# Walking through an antibody interface with a UspA-like protein

The starting design is an antibody Fv, with a heavy chain (HC) and a light chain (LC), modelled against a universal stress protein (UspA-like) from an unclassified Clostridium. All structures and binding effects here come from prediction, not from laboratory measurement.

Target: MKKTKVLVPLDVSEMSMYPINWIKKHFDKNDIEITLMNVSERIVADDSGDFQKRSKIVLKEVSAKLEGYTVEKFLAVGYTPDEILKKAEEGNYDMIIMAKSSKTKLLRIIGSVTNKVLKDAKIPVVILPQ

Starting design: VH: QVQLQESGPGLVAPSQSLSITCTVSGFSLTDDSVNWVRQPPGKGLEWLGMINYNGDTDYNSALKSRLSISKDNSKSQVFLKMNSLHTDDTARYYCARELAKLFDYWGQGTTLTVSS VL: DIVLTQSPASLSASVGETVTITCRASGNIDGFLAWYQQKQGKSPQLLVYSAKLLLDGVPSRFSGSGSGTQYSLKINSLQPEDFGSYYCQHYKNLPLTFGGGTKLEIK

Co-folded model of the target and the binder:
Amino acid sequence: MKKTKVLVPLDVSEMSMYPINWIKKHFDKNDIEITLMNVSERIVADDSGDFQKRSKIVLKEVSAKLEGYTVEKFLAVGYTPDEILKKAEEGNYDMIIMAKSSKTKLLRIIGSVTNKVLKDAKIPVVILPQ
Amino acid sequence: QVQLQESGPGLVAPSQSLSITCTVSGFSLTDDSVNWVRQPPGKGLEWLGMINYNGDTDYNSALKSRLSISKDNSKSQVFLKMNSLHTDDTARYYCARELAKLFDYWGQGTTLTVSS
Amino acid sequence: DIVLTQSPASLSASVGETVTITCRASGNIDGFLAWYQQKQGKSPQLLVYSAKLLLDGVPSRFSGSGSGTQYSLKINSLQPEDFGSYYCQHYKNLPLTFGGGTKLEIK
Repeated sequence: MKKTKVLVPLDVSEMSMYPINWIKKHFDKNDIEITLMNVSERIVADDSGDFQKRSKIVLKEVSAKLEGYTVEKFLAVGYTPDEILKKAEEGNYDMIIMAKSSKTKLLRIIGSVTNKVLKDAKIPVVILPQ
Repeated sequence: QVQLQESGPGLVAPSQSLSITCTVSGFSLTDDSVNWVRQPPGKGLEWLGMINYNGDTDYNSALKSRLSISKDNSKSQVFLKMNSLHTDDTARYYCARELAKLFDYWGQGTTLTVSS
Repeated sequence: DIVLTQSPASLSASVGETVTITCRASGNIDGFLAWYQQKQGKSPQLLVYSAKLLLDGVPSRFSGSGSGTQYSLKINSLQPEDFGSYYCQHYKNLPLTFGGGTKLEIK
């Protein structure tokens, strides 16, 4: 039996749990493998600093709400859409699940990261409304 | 490393206005939000409001009509203003960095006394 | 607004004892709860987030638990440096609010 392998990019500046709640509603824990991903867009020469603290906190918080699921946490450094697309390709995922960016204050309801991922992804992308 | 430091007038008369400055270092105000919290003597913590990385603000609903938060990103400064002071506004005022809705770094606070 | 009610308001305990502080929310906060420690004369410090996750560097004798509207902070084998005040804070939505605090005094 083949588990569905999903990549879940998280926006650390927002506290939306909607992608996680949606996964729990629609997938049995035995049917899915989850990679929670965050991208740090800051390149820091000194690793002793604070640069990944936000990402670590968010990944741990979301992972804790997926108790019983098979969960990998993945932190990348670079340009967010590129790192998401790179991980999706290298990891042989069945789909990407992401929420709409809540940072967007323009007329578009889909942020620039989500738009780039939608344009360039080679696997299904699920965009959740929150 | 990450530091926040408050500076304010110390003593102010009732009905006057308060202005407190929070100077930050070790992070950019374009990346992280800053929150204001006060603590009356011998009492608990009260959230006052926040200014996020993009400049949007939110306030404690009970104090909203008297509060204003602003910032100067280039000076790494956040400003708290409060009008129409009462003696029960006497408190220690803190600024704190918000990281994922959590306050991981706090200033040492500055005491405001409102007295005639 | 979500109101957080802490209990007890104060308690005294001896070194080595185990204590539990509770925090009740007026509405479901779905585990978005933090605990802060404030030692006398100092700024608050974050200990626990997501109800049960310890910030790096926090001793394992601290543990948080709860869900929905009921939460607690447990301190096993109390140490002299643990005395002070403890505050819960929710971050489910704005406005952010704090509990009234619990003063922990070492006998």

Numbering is sequential along each chain, not by an antibody scheme. The Fv lies mainly along a charged helical stretch of the target, from Asp50 to Lys65. HC Asp32, Arg97 and Asp104 form salt bridges near one end, LC Phe32 and Tyr91 meet target Glu61 toward the other, and HC Leu99 and LC Tyr49 cover target Ile57 in between. Each mutant is built on, and compared with, the working design, meaning the best so far.

## 1. HC D56E

HC Asp56, in CDR-H2, forms a salt bridge with target Lys105. The mutant's predicted affinity comes out about even, so Asp stays. The longer Glu makes no steady contact, and a separate bridge from LC Asp56 to target Lys60 disappears. Both pairs seem dispensable, as solvent-exposed salt bridges often are.

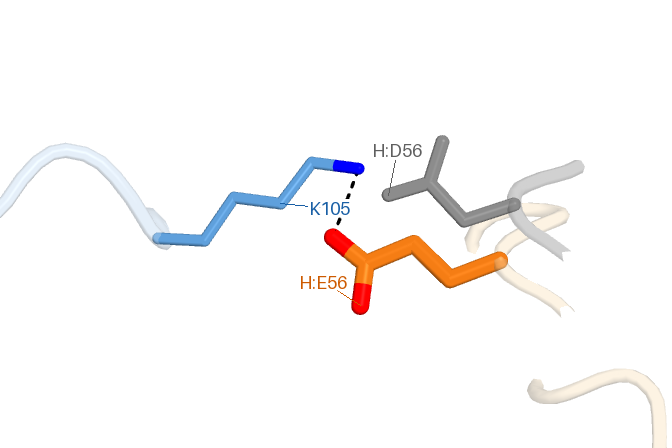
HC D56E beside target Lys105, with the old side chain gray, the new one orange and target residues blue. Here and below, any dashes link polar atoms that lie close in one sampled model; a bond that most other predictions lack is treated as absent in the text.

## 2. LC Y49Q

LC Tyr49, a framework residue, packs against target Ile57. Under Y49Q, predicted affinity moves sharply downward, and Tyr stays. The mutant has no reliable placement on the target. Flexible, polar Gln is probably a poor substitute for a flat ring over a hydrophobic side chain.

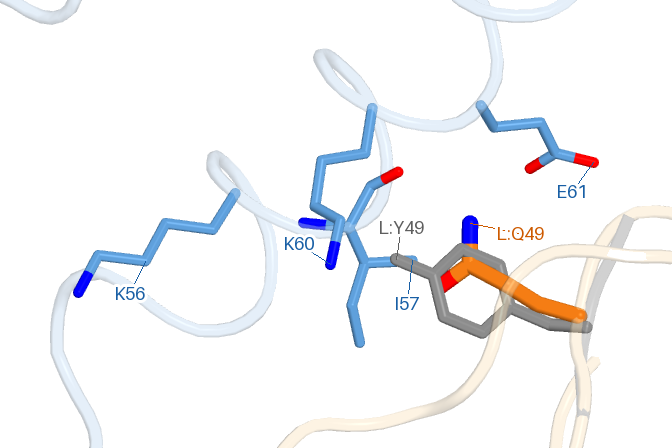
LC Y49Q overlaid on the working design's pose, with target Lys56, Ile57, Lys60 and Glu61.

## 3. HC R97T

HC Arg97, in CDR-H3, bridges to target Asp50 while lying near the like-charged Lys53. With Thr, the interaction is predicted to be disfavoured, so Arg remains. No dependable pose emerges. Losing arginine's long reach and guanidinium group apparently outweighs any relief of repulsion.

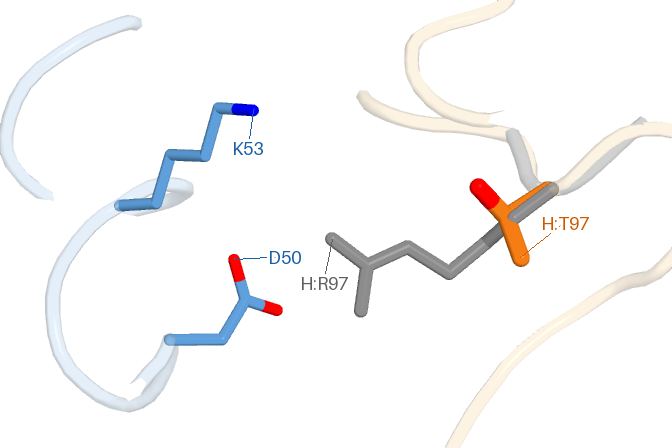
HC R97T overlaid on the working design's pose, with target Asp50 and Lys53.

## 4. LC L55T

LC Leu55, in CDR-L2, only grazes target Lys53 and Ile57. With L55T, the modelled association seems to deteriorate greatly, and Leu is kept. The binding position becomes uncertain. So light a contact hardly explains this; Leu may also support the surrounding loops.

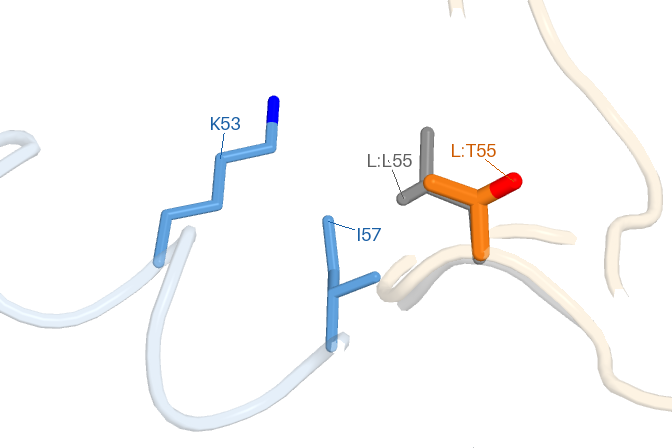
LC L55T overlaid on the working design's pose, with target Lys53 and Ile57.

## 5. LC Y49K

This mutation replaces LC Tyr49, which rests on target Ile57, with Lys. It seems to hurt predicted binding badly and is discarded. The complex has no trustworthy arrangement. Nearby target lysines may repel the new charge, but neutral Gln also fares poorly, so the lost ring is the likelier common cause.

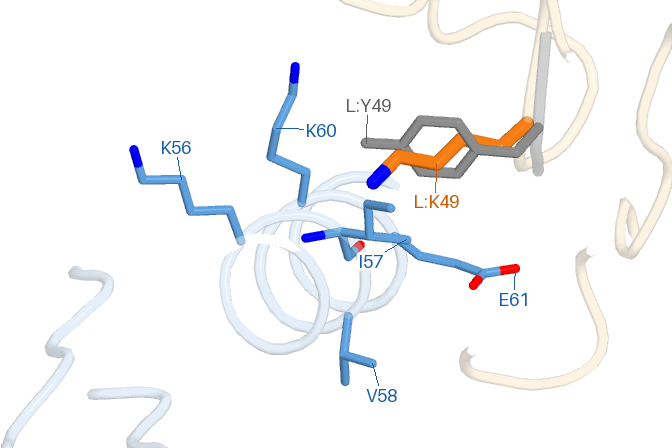
LC Y49K overlaid on the working design's pose, with target Lys56, Ile57, Val58, Lys60 and Glu61.

## 6. LC L55R

LC Leu55, lightly touching target Lys53 and Ile57, now becomes Arg. Predicted affinity comes out far behind the working design, which stands. The model cannot dock this mutant convincingly. Since small, polar Thr and long, charged Arg both lose, the position probably needs a medium-sized hydrophobic side chain.

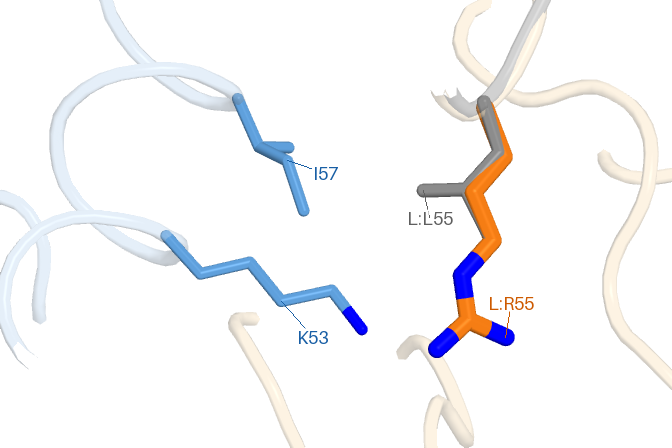
LC L55R overlaid on the working design's pose, with target Lys53 and Ile57.

## 7. HC Y53F

HC Tyr53, in CDR-H2, brushes target loop residues Ser13, Glu14 and Lys103. Under Y53F, computed affinity falls steeply, so Tyr stays. The pose is no longer well defined. Only a hydroxyl is removed, which suggests that these polar loops favor a hydrogen-bonding tip, though the faint contacts do not establish it.

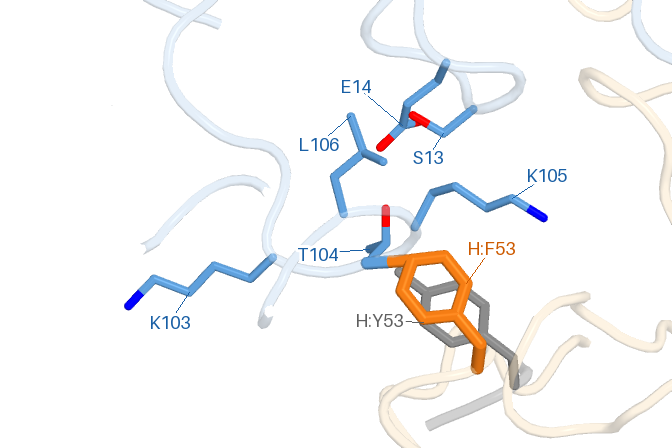
HC Y53F with target Ser13, Glu14, Lys103, Thr104, Lys105 and Leu106.

## 8. HC Y105H

HC Tyr105, at the end of CDR-H3, makes slight contact with target Asp50 and Lys53. With His, the interaction is predicted to be strongly disfavoured, and the mutation is dropped. No clear binding mode remains. The smaller ring may not reach this charged pair, but the contacts leave the size of the loss unexplained.

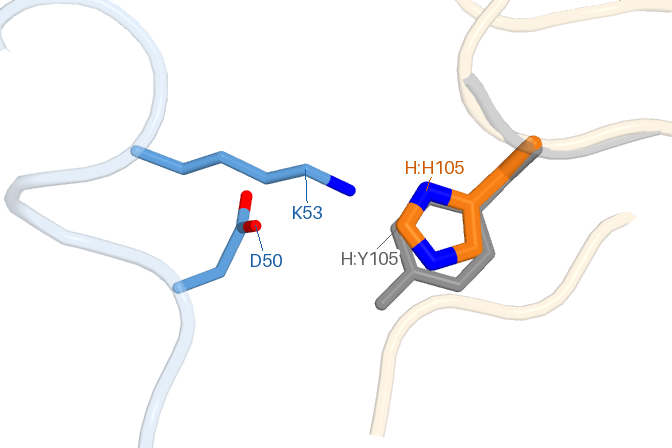
HC Y105H overlaid on the working design's pose, with target Asp50 and Lys53.

## 9. HC N54V

HC Asn54, in CDR-H2, has no consistent target contact. With N54V, the predicted association seems to hold, and Asn is retained. Val packs against target Lys103 and Lys105, and LC Asp56 gains a bridge to target Lys56. Target Lys53 meanwhile loses its bridge to HC Asp104 and its closeness to HC Arg97. These gains and losses may simply cancel.

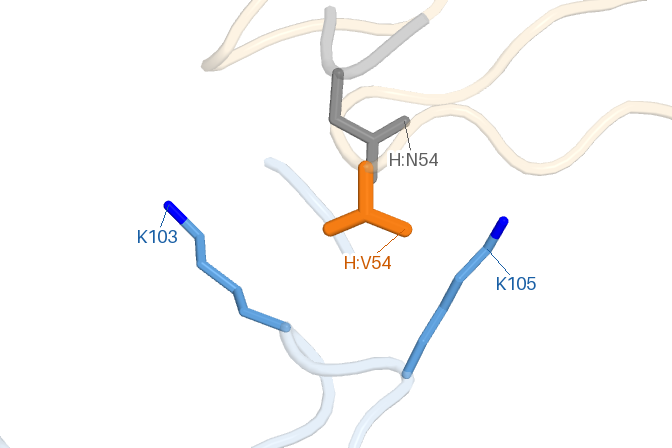
HC N54V with target Lys103 and Lys105.

## 10. HC K101G

HC Lys101, in CDR-H3, does not steadily touch the target. Changing it to Gly seems not to matter for predicted binding, so Lys stays. Gly makes no steady contact either. Other contacts reshuffle: HC Leu99 gains packing on target Val58, for example, while HC Asp104 loses its bridge to target Lys53. The Lys101 side chain probably contributes little.

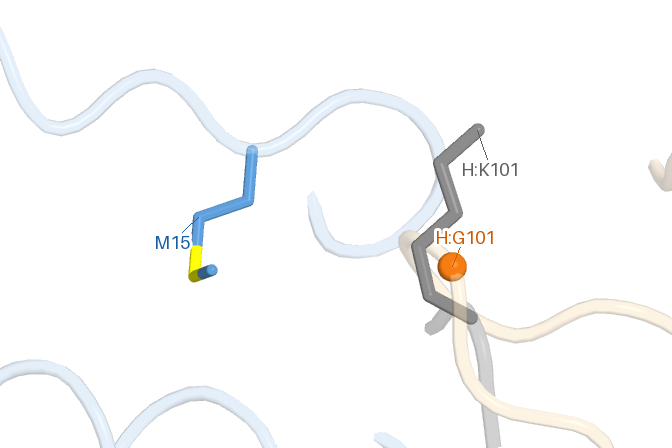
HC K101G with target Met15.

## 11. HC L99V

HC Leu99, in CDR-H3, packs against target Lys53, Arg54 and Ile57. The mutant's predicted affinity comes out ahead, and it becomes the working design.

Val keeps Arg54 and Ile57 but releases Lys53. HC Arg97 now packs on target Arg54, LC Asp56 packs on target Lys56, and LC Ser50 trades packing for a hydrogen bond with target Glu61. The HC Asp31 bridge to target Arg42 and the LC Asp30 backbone bond to target Lys65 are lost. A shorter hydrophobic side chain may let the Fv settle better against the helix.

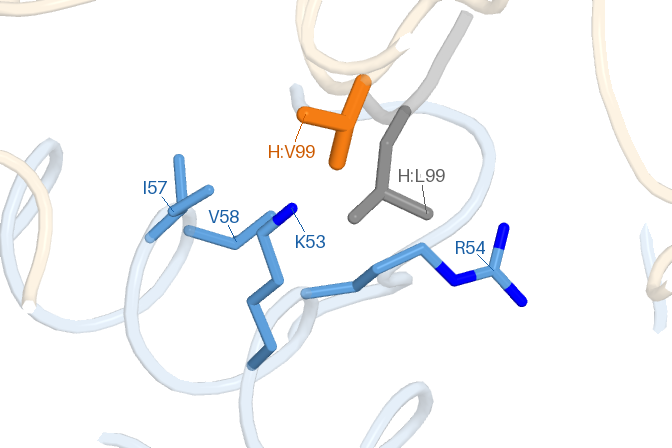
HC L99V with target Lys53, Arg54, Ile57 and Val58.

## 12. HC D32N

HC Asp32, in CDR-H1, forms a salt bridge with target Arg54. Under D32N, predicted affinity moves upward, and the mutation joins L99V in the working design.

Asn hydrogen-bonds to the same arginine. HC Tyr53 gains packing on target Ser13, and HC Asp104 no longer sits near the like-charged target Asp50. A neutral amide costs less to strip of water than a carboxylate, which may be why a hydrogen bond can outdo a salt bridge here.

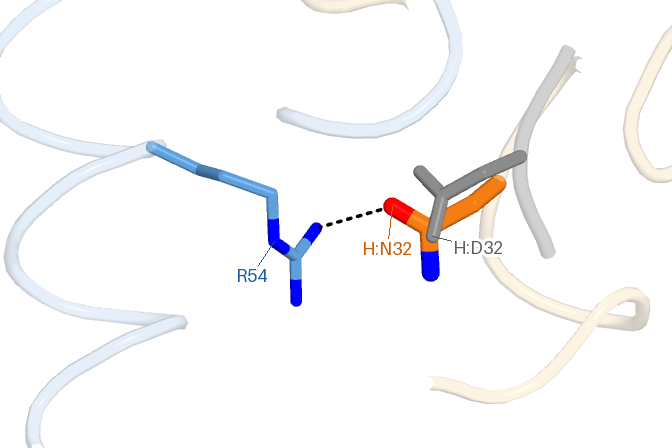
HC D32N with target Arg54.

## 13. LC F32H

LC Phe32, in CDR-L1, packs against target Met17, Glu61 and Lys65. With His, the modelled interaction is heavily disfavoured, so Phe remains. The mutant cannot be placed with confidence. Methionine and the carbon stems of the two charged residues likely suit a nonpolar ring better than a smaller, polar one.

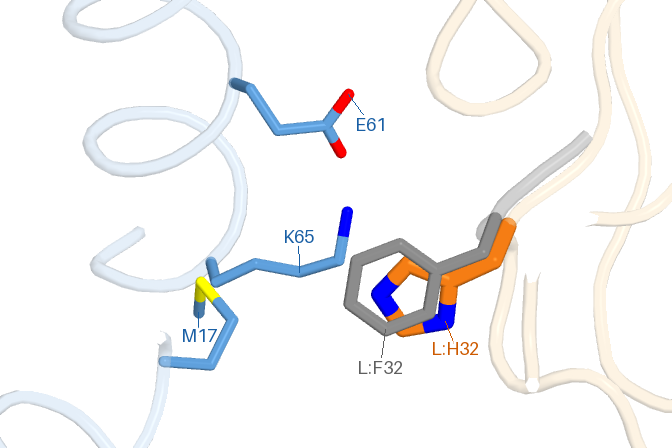
LC F32H overlaid on the working design's pose, with target Met17, Glu61 and Lys65.

## 14. HC R97K

HC Arg97 now bridges to target Asp50 and packs against target Arg54 despite their like charges. With R97K, the predicted association seems to deteriorate markedly, and Arg is kept.

Lys preserves the bridge but loses the packing. Hydrogen bonds from HC Asp31 to target Ser13 and from LC Ser50 to target Glu61 also go, as does LC Tyr49's packing on target Lys60. Charge alone is apparently insufficient: both Thr and Lys lack the flat guanidinium, which can stack against another arginine.

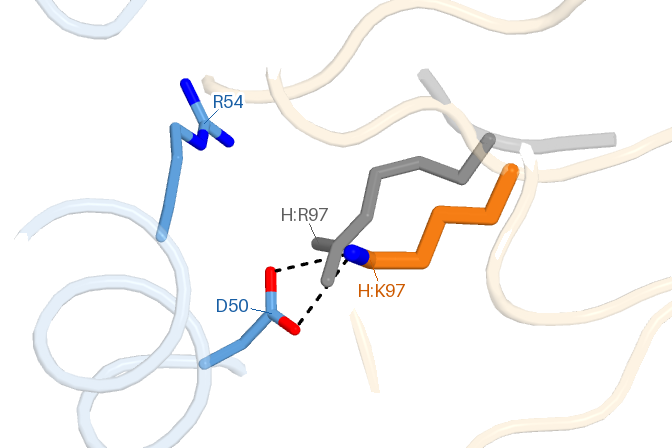
HC R97K with target Asp50 and Arg54.

## 15. LC D56S

LC Asp56, in CDR-L2, both packs against and forms a salt bridge with target Lys56. Ser seems to hurt predicted binding severely, so Asp stays. No firm pose is found. A short, neutral side chain probably cannot hold this lysine-rich edge of the helix.

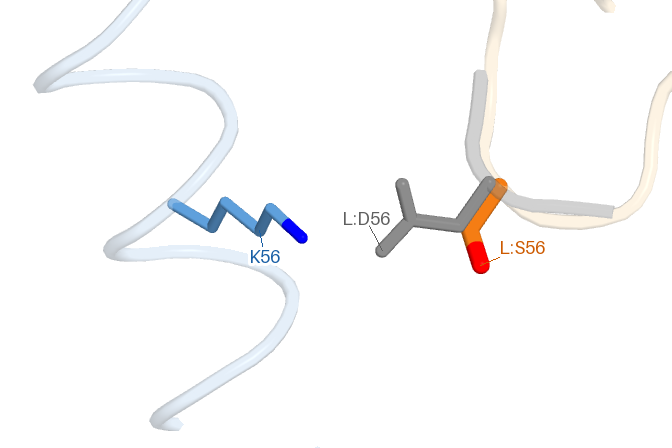
LC D56S overlaid on the working design's pose, with target Lys56.

## 16. LC S50N

LC Ser50, in CDR-L2, hydrogen-bonds to target Glu61 and Lys65. The mutant's computed affinity comes out far behind, and Ser is retained. Its placement on the target is doubtful. Asn can also hydrogen-bond, so the difficulty may be its extra bulk in a tight space.

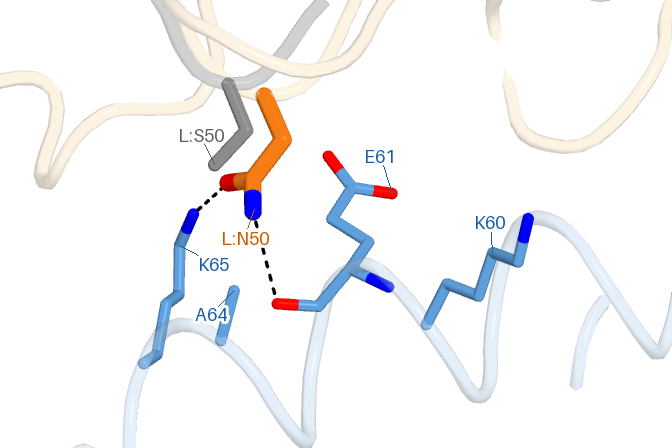
LC S50N with target Lys60, Glu61, Ala64 and Lys65.

## 17. HC S28D

HC Ser28, in CDR-H1, has no lasting target contact. Under S28D, predicted affinity does not move appreciably, and the working design is unchanged. Asp finds no steady partner either, suggesting that an added charge achieves little without one.

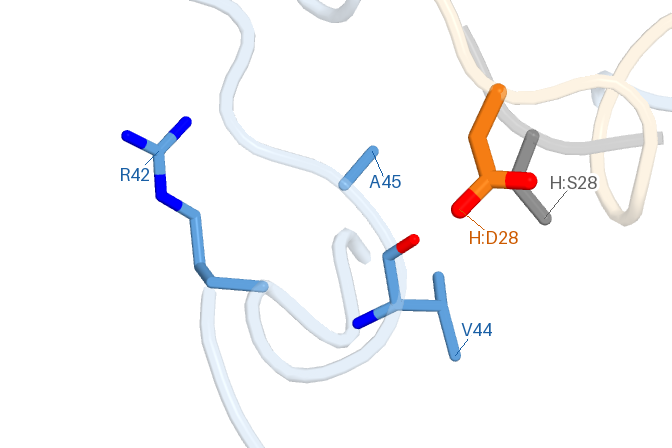
HC S28D with target Arg42, Val44 and Ala45.

## What this target wants from a binder

The best design carries HC L99V and HC D32N. It is predicted to bind far better than the start, with moderate confidence in the modelled interface.

Final design: VH: QVQLQESGPGLVAPSQSLSITCTVSGFSLTDNSVNWVRQPPGKGLEWLGMINYNGDTDYNSALKSRLSISKDNSKSQVFLKMNSLHTDDTARYYCAREVAKLFDYWGQGTTLTVSS VL: DIVLTQSPASLSASVGETVTITCRASGNIDGFLAWYQQKQGKSPQLLVYSAKLLLDGVPSRFSGSGSGTQYSLKINSLQPEDFGSYYCQHYKNLPLTFGGGTKLEIK

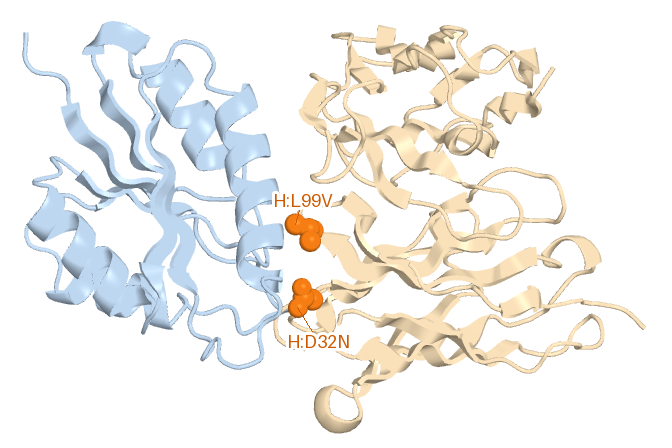
The whole final complex, with the target pale blue, the binder pale orange and side chains that differ from the start as orange spheres.

The predictions favor hydrophobic cover for target Ile57, supplied by compact Val at HC 99, aromatic Tyr at LC 49 and Leu at LC 55. They also favor a nonpolar ring at LC 32, against target Met17, Glu61 and Lys65.

Around this core, particular polar groups are preferred. HC Arg97 pairs with target Asp50 and packs on Arg54, which takes a hydrogen bond from neutral HC Asn32. LC Asp56 pairs with target Lys56, and small LC Ser50 bonds to Glu61 and Lys65. Tyrosines suit HC 53 and 105, whose initially faint contacts become hydrogen bonds to target Glu14 and Lys53, respectively.

The predictions argue against polar or charged replacements in the hydrophobic core, extra bulk at LC 50, removing the charge at LC 56, and treating Lys as equivalent to Arg at HC 97. HC 28, 54, 56 and 101 tolerate the mutations tried but show no predicted gain.